The target was a bacterial methylated-DNA--[protein]-cysteine S-methyltransferase, or possibly one domain of it.

Target sequence: MNTQIHFGFFKSSLGLVAVAASARGVCSITLGDSAAALARDLGQRFREARLTRDDAKLRRELDAVAAFIDDPARGLDLPLDLVGTDFQRRVWRALREIPAGETLSYAEVARRIDAPKSFRAVAQACGANRIALAIPCHRVVRGDGGISGYRWGVDRKRVLLEREARS

Starting minibinder sequence: SPEELTPKEEAVADVLERIQDDISEKLYKIARKIVASGEIPGGLIWDTVDRIQEILIEVLDELFDELTN

The two are predicted to dock like this:
Amino acid sequence: MNTQIHFGFFKSSLGLVAVAASARGVCSITLGDSAAALARDLGQRFREARLTRDDAKLRRELDAVAAFIDDPARGLDLPLDLVGTDFQRRVWRALREIPAGETLSYAEVARRIDAPKSFRAVAQACGANRIALAIPCHRVVRGDGGISGYRWGVDRKRVLLEREARS
Amino acid sequence: SPEELTPKEEAVADVLERIQDDISEKLYKIARKIVASGEIPGGLIWDTVDRIQEILIEVLDELFDELTN
Repeated sequence: MNTQIHFGFFKSSLGLVAVAASARGVCSITLGDSAAALARDLGQRFREARLTRDDAKLRRELDAVAAFIDDPARGLDLPLDLVGTDFQRRVWRALREIPAGETLSYAEVARRIDAPKSFRAVAQACGANRIALAIPCHRVVRGDGGISGYRWGVDRKRVLLEREARS
Repeated sequence: SPEELTPKEEAVADVLERIQDDISEKLYKIARKIVASGEIPGGLIWDTVDRIQEILIEVLDELFDELTN
């Protein structure tokens, strides 16, 4: 066990939120309805790390995420510890450039990363995102403007997009 | 240089995008239910979903090529 990861929870209008961070930055933000289920998910995801619940150590991160959920215009600029393929990280970095209140299609994201025919792989990378909100995959929609799927539920994606459009 | 899709490629891409979206949302719903039950480790479920999505992309890419070439 070489890596230390601290995690904490808070309740939000989108349900229970789990935030986890390593020394390098936030490595997971997930949404759900059960603390036990969210903690088990973290354990499986980071099975070679030492996981410690410590809400106090993560107070800044928890407060920033909570404030973002209530008012996305504030933004969410947390240091992130991204783990994924080179392609996935390119997609996730491009998503972070999408401002609140704006959306892109999967094809538009693909063009931004100089892989214009890879829009299906872009959709997969969005679904593989483990850091909700801070990597705003909820801002990526179909080419026809329809709200596509979301790892944490289409209803949560719709609420987020509606709040961001009012900012 | 044709970095953009042709009209035929766009039509095929639209159909496959809808299929990909439909399958993905069904997978996410199933995964969320299983994770909420607490009977199976959530990380295992989400890793499985990711692997299924990788296979789906391989299939859809092959289908795109066959329908547009």

All structures here were computed, and every effect on binding is a prediction from the modelled interface, not a measurement.

## Step 1: Position 25

With E25→Q in the binder's first helix, computed binding went up. The glutamate had rested against target G149 and V154, whereas the glutamine kept only G149. No new contact explained the gain, though a neutral amide may be easier than a carboxylate to shield from water beside this uncharged patch. The variant became the baseline.

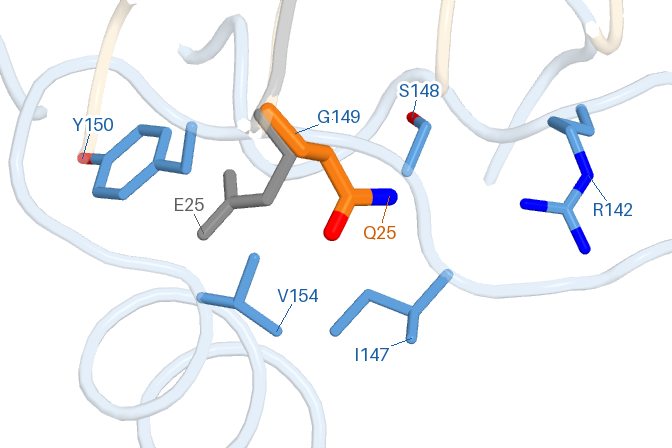
E25→Q near target G149 and V154, with the old side chain gray, the new one orange and target residues blue. Only one of the repeated predictions is pictured each time, with dashes for its possible hydrogen bonds; the text goes by what most predictions agree on, which may be fewer bonds.

## Step 2: Position 24

S24→T, also in the first helix, ranked lower than the baseline and was dropped. Neither side chain made a lasting contact with the target. Elsewhere, binder E17 gained contact with target Y106, while binder Y28 lost target G149 and binder I57 lost target R120. Any effect of the added methyl group was probably indirect.

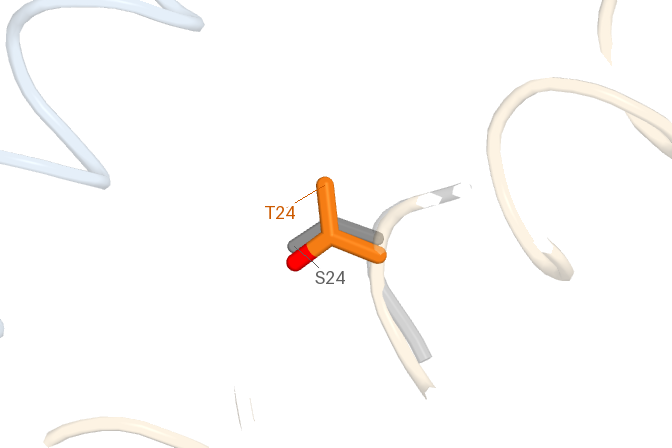
S24→T, with no target residue near enough to be drawn.

## Step 3: Position 61

The calculation strongly disfavored D61→W. On the binder's second helix, the aspartate had formed a salt bridge with target R120. Tryptophan removed the negative charge and added a bulky ring, either of which could have hurt. The variant could not be placed reliably on the target, and the baseline stood.

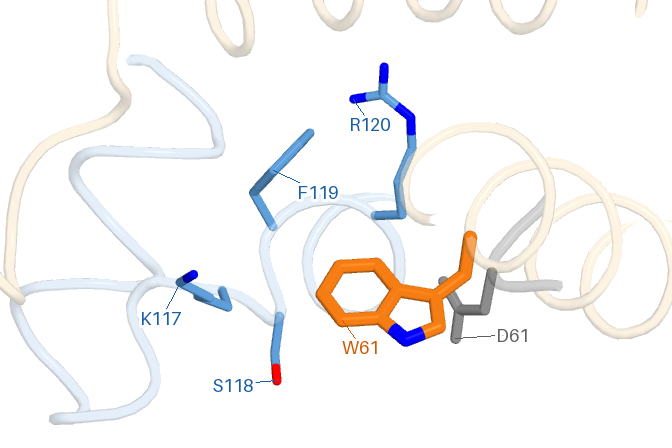
D61→W beside target F119 and R120.

## Step 4: Positions 5 and 57

Computed binding fell sharply with L5→N + I57→F. Binder L5, in the opening loop, had only grazed target F119, while I57 on the second helix had lain against target R120 and Q124. A phenyl ring may have been too large there, but no dependable complex emerged and the swaps were not separated. Neither was kept.

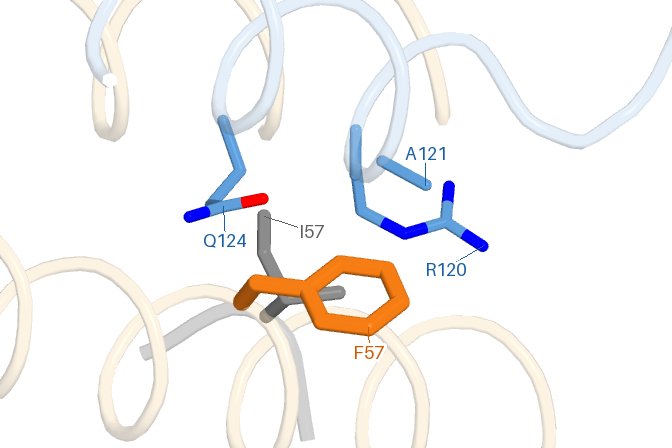
I57→F near target R120, A121 and Q124.

## Step 5: Positions 17, 43, 47 and 61

E17→Q + G43→P + D47→Y + D61→E ranked far lower and was discarded. Binder E17 had met target R142 and hydrogen-bonded to the backbone of target G143. The backbone of binder G43 had bonded to target D41, binder D47 had brushed target R47 and R130, and D61 had paired with target R120. Proline lacks a backbone NH, making it one plausible culprit, but the new binding geometry was too uncertain to tell.

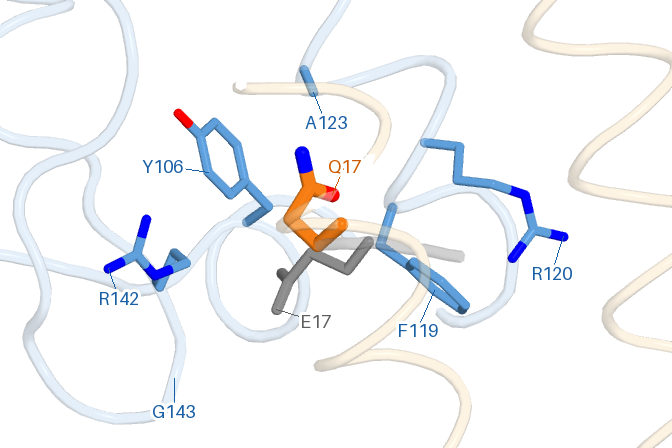
E17→Q near target Y106, R142 and G143.

## Step 6: Positions 21 and 25

D21→N + Q25→N sent computed binding far down, so the baseline stayed. Binder D21 had formed a salt bridge with target R142, touched S148 and hydrogen-bonded to the backbone of G149, the residue that binder Q25 also met. Neutralizing D21 probably cost the most, although the shorter side chain at 25 could have contributed. The model offered no trustworthy arrangement to check.

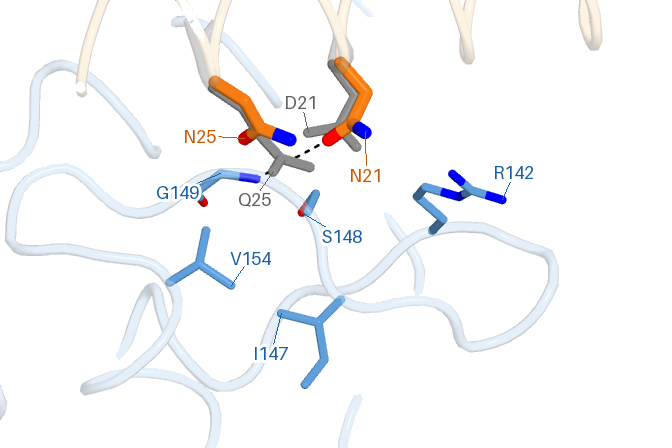
D21→N + Q25→N near target R142, S148 and G149.

## Step 7: Positions 2, 3, 20 and 28

P2→E + E3→D + Q20→W + Y28→K was heavily disfavored by the calculation and set aside. In the binder's opening loop, P2 had skimmed target K117 and E3 had leaned on target P116. On the first helix, Q20 had lain along target R120 and hydrogen-bonded to its backbone, while Y28 had covered target G149, Y150 and R151. Lysine at 28 would trade a flat ring for a positive charge near an arginine, a possible liability, but the variant's placement remained unresolved.

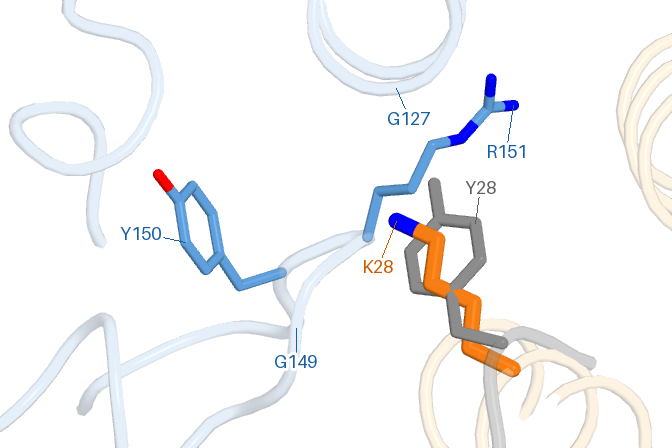
Y28→K near target G149, Y150 and R151.

## Step 8: Positions 32, 53, 54 and 64

A large drop in computed binding followed R32→L + Q53→K + E54→I + F64→Y, and none was retained. Binder R32 had hydrogen-bonded to the backbone of target Y150 and R151 and touched W152 and G153. On the second helix, Q53 and E54 had made glancing contact with target Q124, and F64 had rested on target R120. A leucine side chain cannot replace arginine's hydrogen bonds, though without a credible complex the cause stayed open.

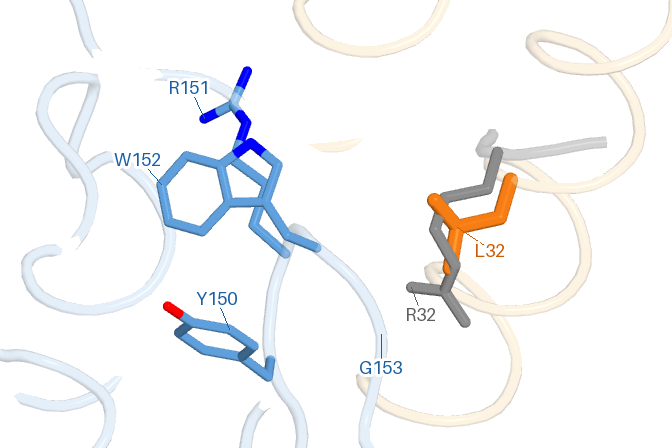
R32→L beside target Y150, R151, W152 and G153.

## Step 9: Positions 22, 28, 46 and 60

D22→K + Y28→R + W46→F + L60→F ranked far below the baseline and was not adopted. Binder D22 had no regular partner, Y28 and W46 had both lain against target R151, and L60 had met target R120. The swaps reduced the aromatic surface around R151 and added positive charge, which may have suited this arginine-rich site poorly. How the variant would sit was unclear.

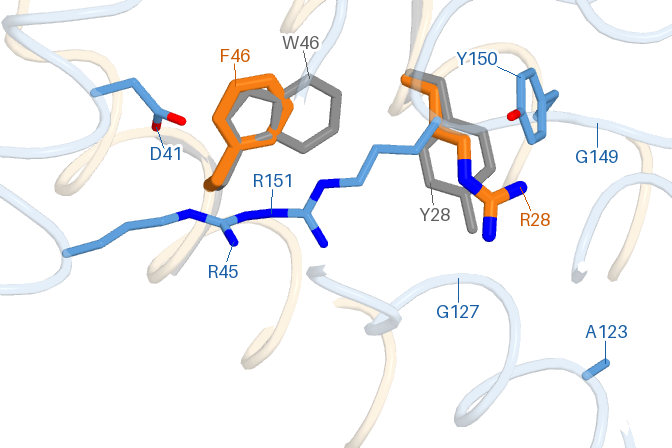
Y28→R + W46→F near target Y150 and R151, with the variant laid onto the baseline's pose.

## Step 10: Position 46

On its own, W46→F lowered computed binding greatly. Phenylalanine still met target R151 from the second helix, as tryptophan had, while binder Y28 lost touch with target G149. Tryptophan's broader, more electron-rich ring generally makes a better partner for arginine, which could explain why keeping the contact was not enough. W46 stayed.

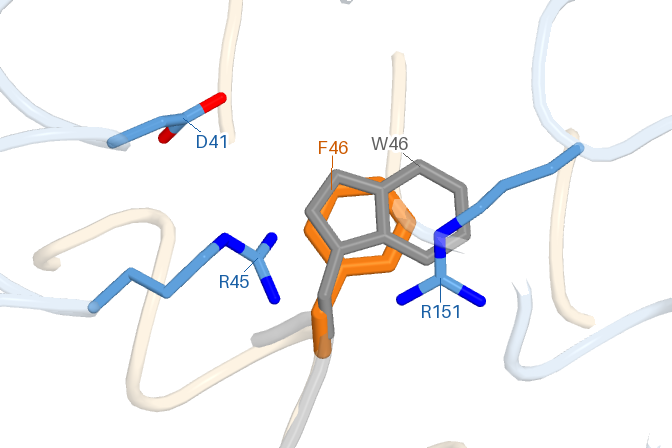
W46→F near target D41, R45 and R151.

## Step 11: Positions 16, 17, 21 and 64

The calculation came down hard against L16→Q + E17→L + D21→N + F64→L, leaving the baseline unchanged. Binder E17 and D21 had both engaged target R142, while F64 had rested on target R120 and L16 had just reached it. Removing both acids plausibly left R142 without a charge partner. As in step 6, D21→N came with other swaps and no reliable docking, so its share was unknown.

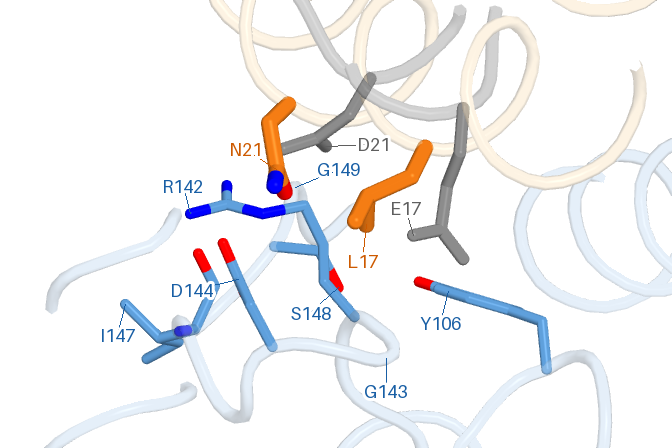
D21→N + E17→L near target R142, G143 and S148, with the variant laid onto the baseline's pose.

## Step 12: Positions 3 and 43

E3→Y + G43→K ranked much lower and went no further. Binder E3 had touched target P116, and binder G43, near the start of the second helix, had made a backbone hydrogen bond to target D41. Lysine might have paired with that aspartate, but the model found no convincing fit. Both swaps tried at 43 added bulk, so crowding was possible, though neither was tested alone.

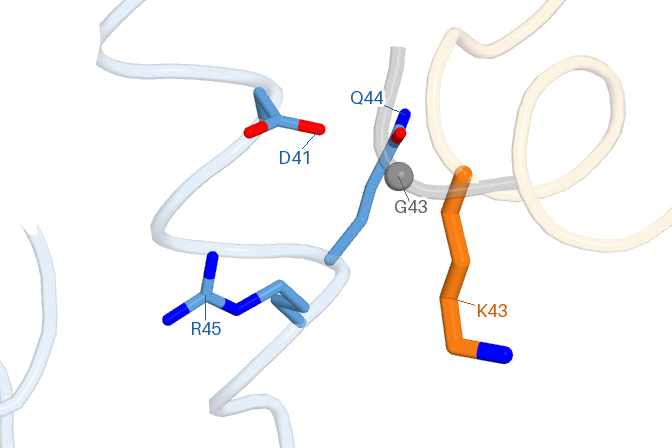
G43→K near target D41, Q44 and R45.

## Step 13: Position 61

Computed binding went down with D61→A. The salt bridge to target R120 gave way to a faint touch, and binder E3 lost contact with target P116. Since alanine adds no bulk, this suggested that the charge pair itself mattered, with size perhaps explaining tryptophan's steeper fall in step 3. The aspartate was retained.

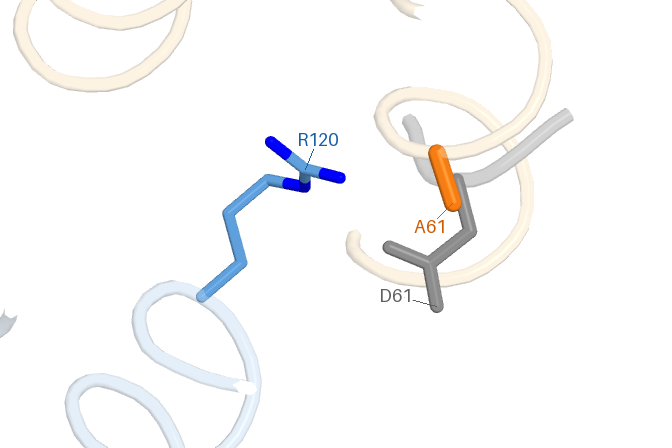
D61→A beside target R120.

## Step 14: Positions 3, 20, 41 and 60

E3→D + Q20→W + P41→E + L60→F was strongly disfavored by the calculation and was dropped. Binder W20 lay against target A123 and Q124, giving up the glutamine's hold on target R120 and its backbone, and binder D3 only grazed target P116. Binder F60 kept the R120 contact, binder E41 added a hydrogen bond to target Q44, and binder E17 gained target Y106. These gains evidently did not compensate, and the lost backbone bond was a likely cost.

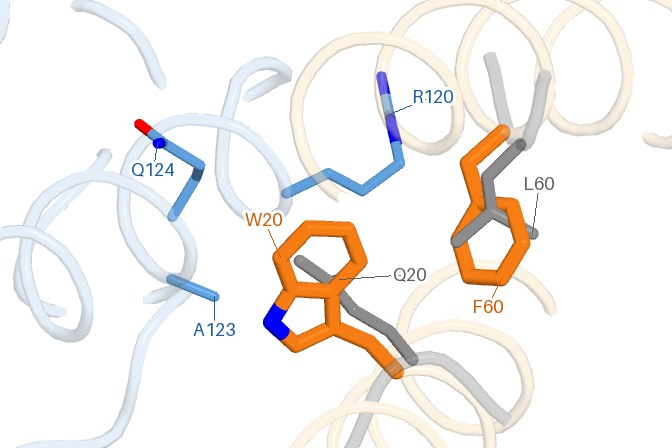
Q20→W + L60→F near target R120, A123 and Q124.

## Step 15: Positions 41 and 50

With P41→K + D50→L, computed binding rose. In the loop between the binder's helices, K41 met target Q44 much as proline had. On the second helix, position 50 gave up its salt bridge with target R151, but the leucine settled against target A128 and its backbone hydrogen-bonded to target Q124. Binder Q53 also came to rest on Q124. A nonpolar side chain may have suited the surface at A128 better, although neither swap was isolated. The pair entered the baseline.

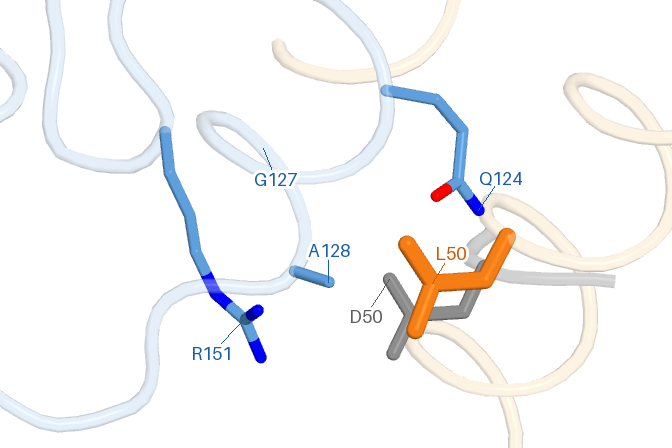
D50→L near target Q124, A128 and R151.

## Step 16: Positions 24, 41, 53 and 57

S24→T + K41→P + Q53→G + I57→V ranked higher and became the baseline. Binder V57 kept target R120 and Q124 and added A121, while G53 retained only slight contact with Q124. Binder E54 now lay against Q124, and F64 against R120. Smaller side chains may have let the second helix sit more snugly, but no single swap could be credited. The restored binder P41 still met target Q44. T24 again had no stable partner, so its setback in step 2 was either outweighed or dependent on context.

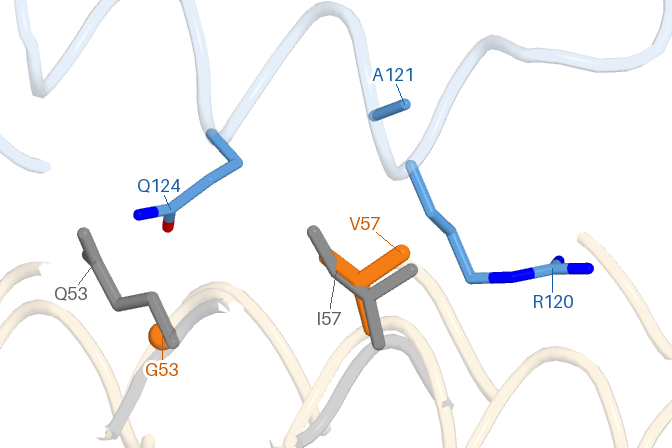
I57→V + Q53→G near target R120, A121 and Q124.

## Step 17: Positions 16 and 44

L16→F + L44→I left computed binding about level. Before and after, binder position 16 only skimmed target R120, and binder position 44 only brushed target Q44. Both appeared to lie at the rim, where exchanging nonpolar side chains mattered little. The baseline kept its leucines.

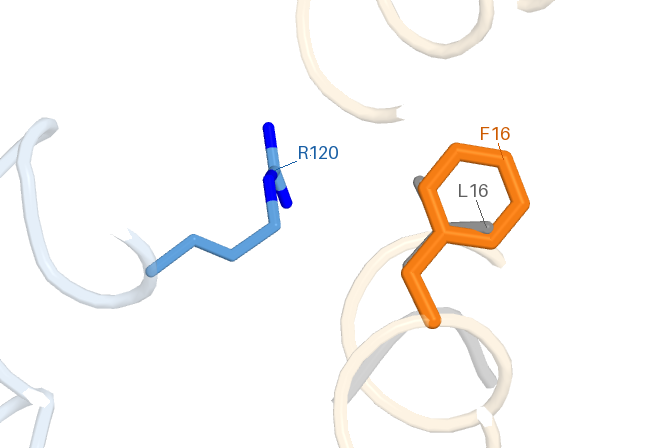
L16→F beside target R120.

## Step 18: Positions 3, 20, 46 and 64

Computed binding dropped steeply with E3→D + Q20→W + W46→F + F64→Y, and the set was discarded. Binder W20 again left target R120 for A123 and Q124, and D3 loosened its contact with target P116. Binder F46 and Y64 still met target R151 and R120, respectively. Binder D21 and R32 lost their hydrogen bonds to the backbone of target G149 and R151, though binder E17 gained target F119 and binder D47 formed a salt bridge with target R45. W46→F had been costly alone and may account for much of the fall.

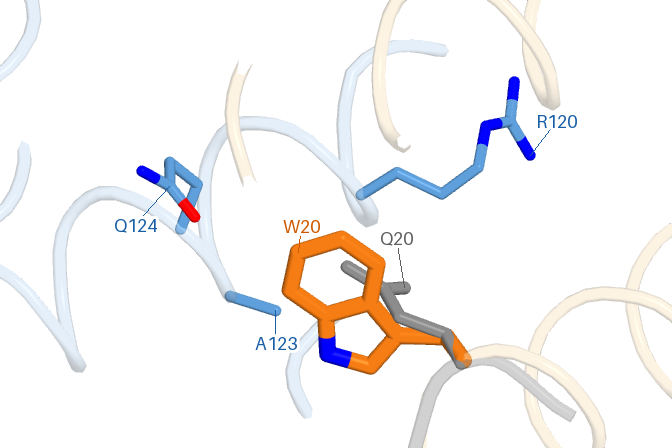
Q20→W near target R120, A123 and Q124.

## Step 19: Position 44

L44→A ranked about the same as the baseline and was not carried forward. Alanine, like leucine, made only marginal contact with target Q44. Together with step 17, this suggested that the binder's side chain here contributed little.

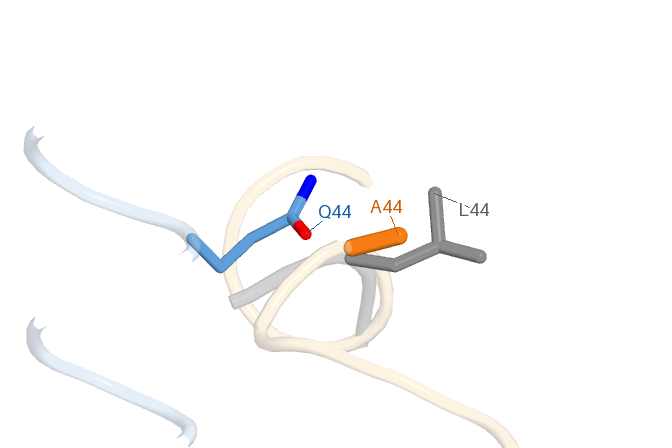
Binder L44→A beside target Q44.

## The resulting design

The best design came from step 16. It carried S24→T + E25→Q + D50→L + Q53→G + I57→V, had a confidently predicted interface, and ranked far higher than the start in computed binding.

Final sequence: SPEELTPKEEAVADVLERIQDDITQKLYKIARKIVASGEIPGGLIWDTVLRIGEILVEVLDELFDELTN

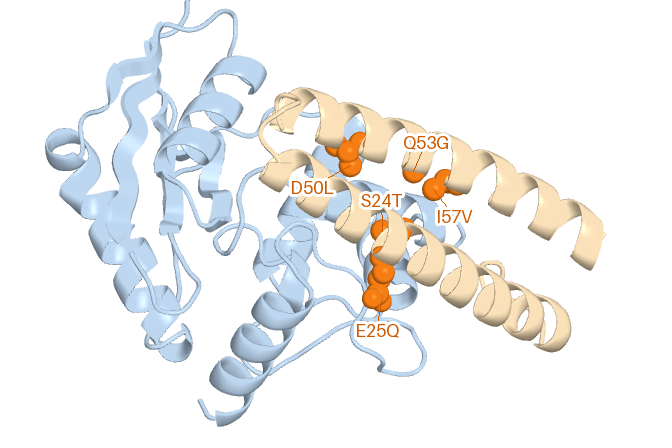
The whole final complex, with the target pale blue, the binder pale orange and the side chains that differ from the start as orange spheres.

## What the target wanted

The predictions favored a binder that gave each of the target's central arginines suitable partners. Target R120 took an acid at binder 61, a hydrogen-bonding glutamine at 20, and nonpolar support from V57, L60 and F64. Target R142 took the acids E17 and D21. Target R151 took the aromatic rings of Y28 and W46, while binder R32 bonded to the target backbone there. Single swaps supported D61 and W46 most directly, whereas the case for the others rested on contacts and combined swaps.

The calculation also favored neutral glutamine over glutamate at binder 25 and, in combinations, leucine at 50 against target A128 and small residues at 53 and 57 beside target Q124. Binder positions 16 and 44 tolerated some nonpolar substitutions.

The changes to avoid, by these predictions, were shrinking the ring at binder 46 and removing the charge at 61. Less certainly, the calculation disfavored sets that neutralized 17 or 21, put a positive charge at 28, removed the arginine at 32, or added bulk at 20, 43, 57 or 60.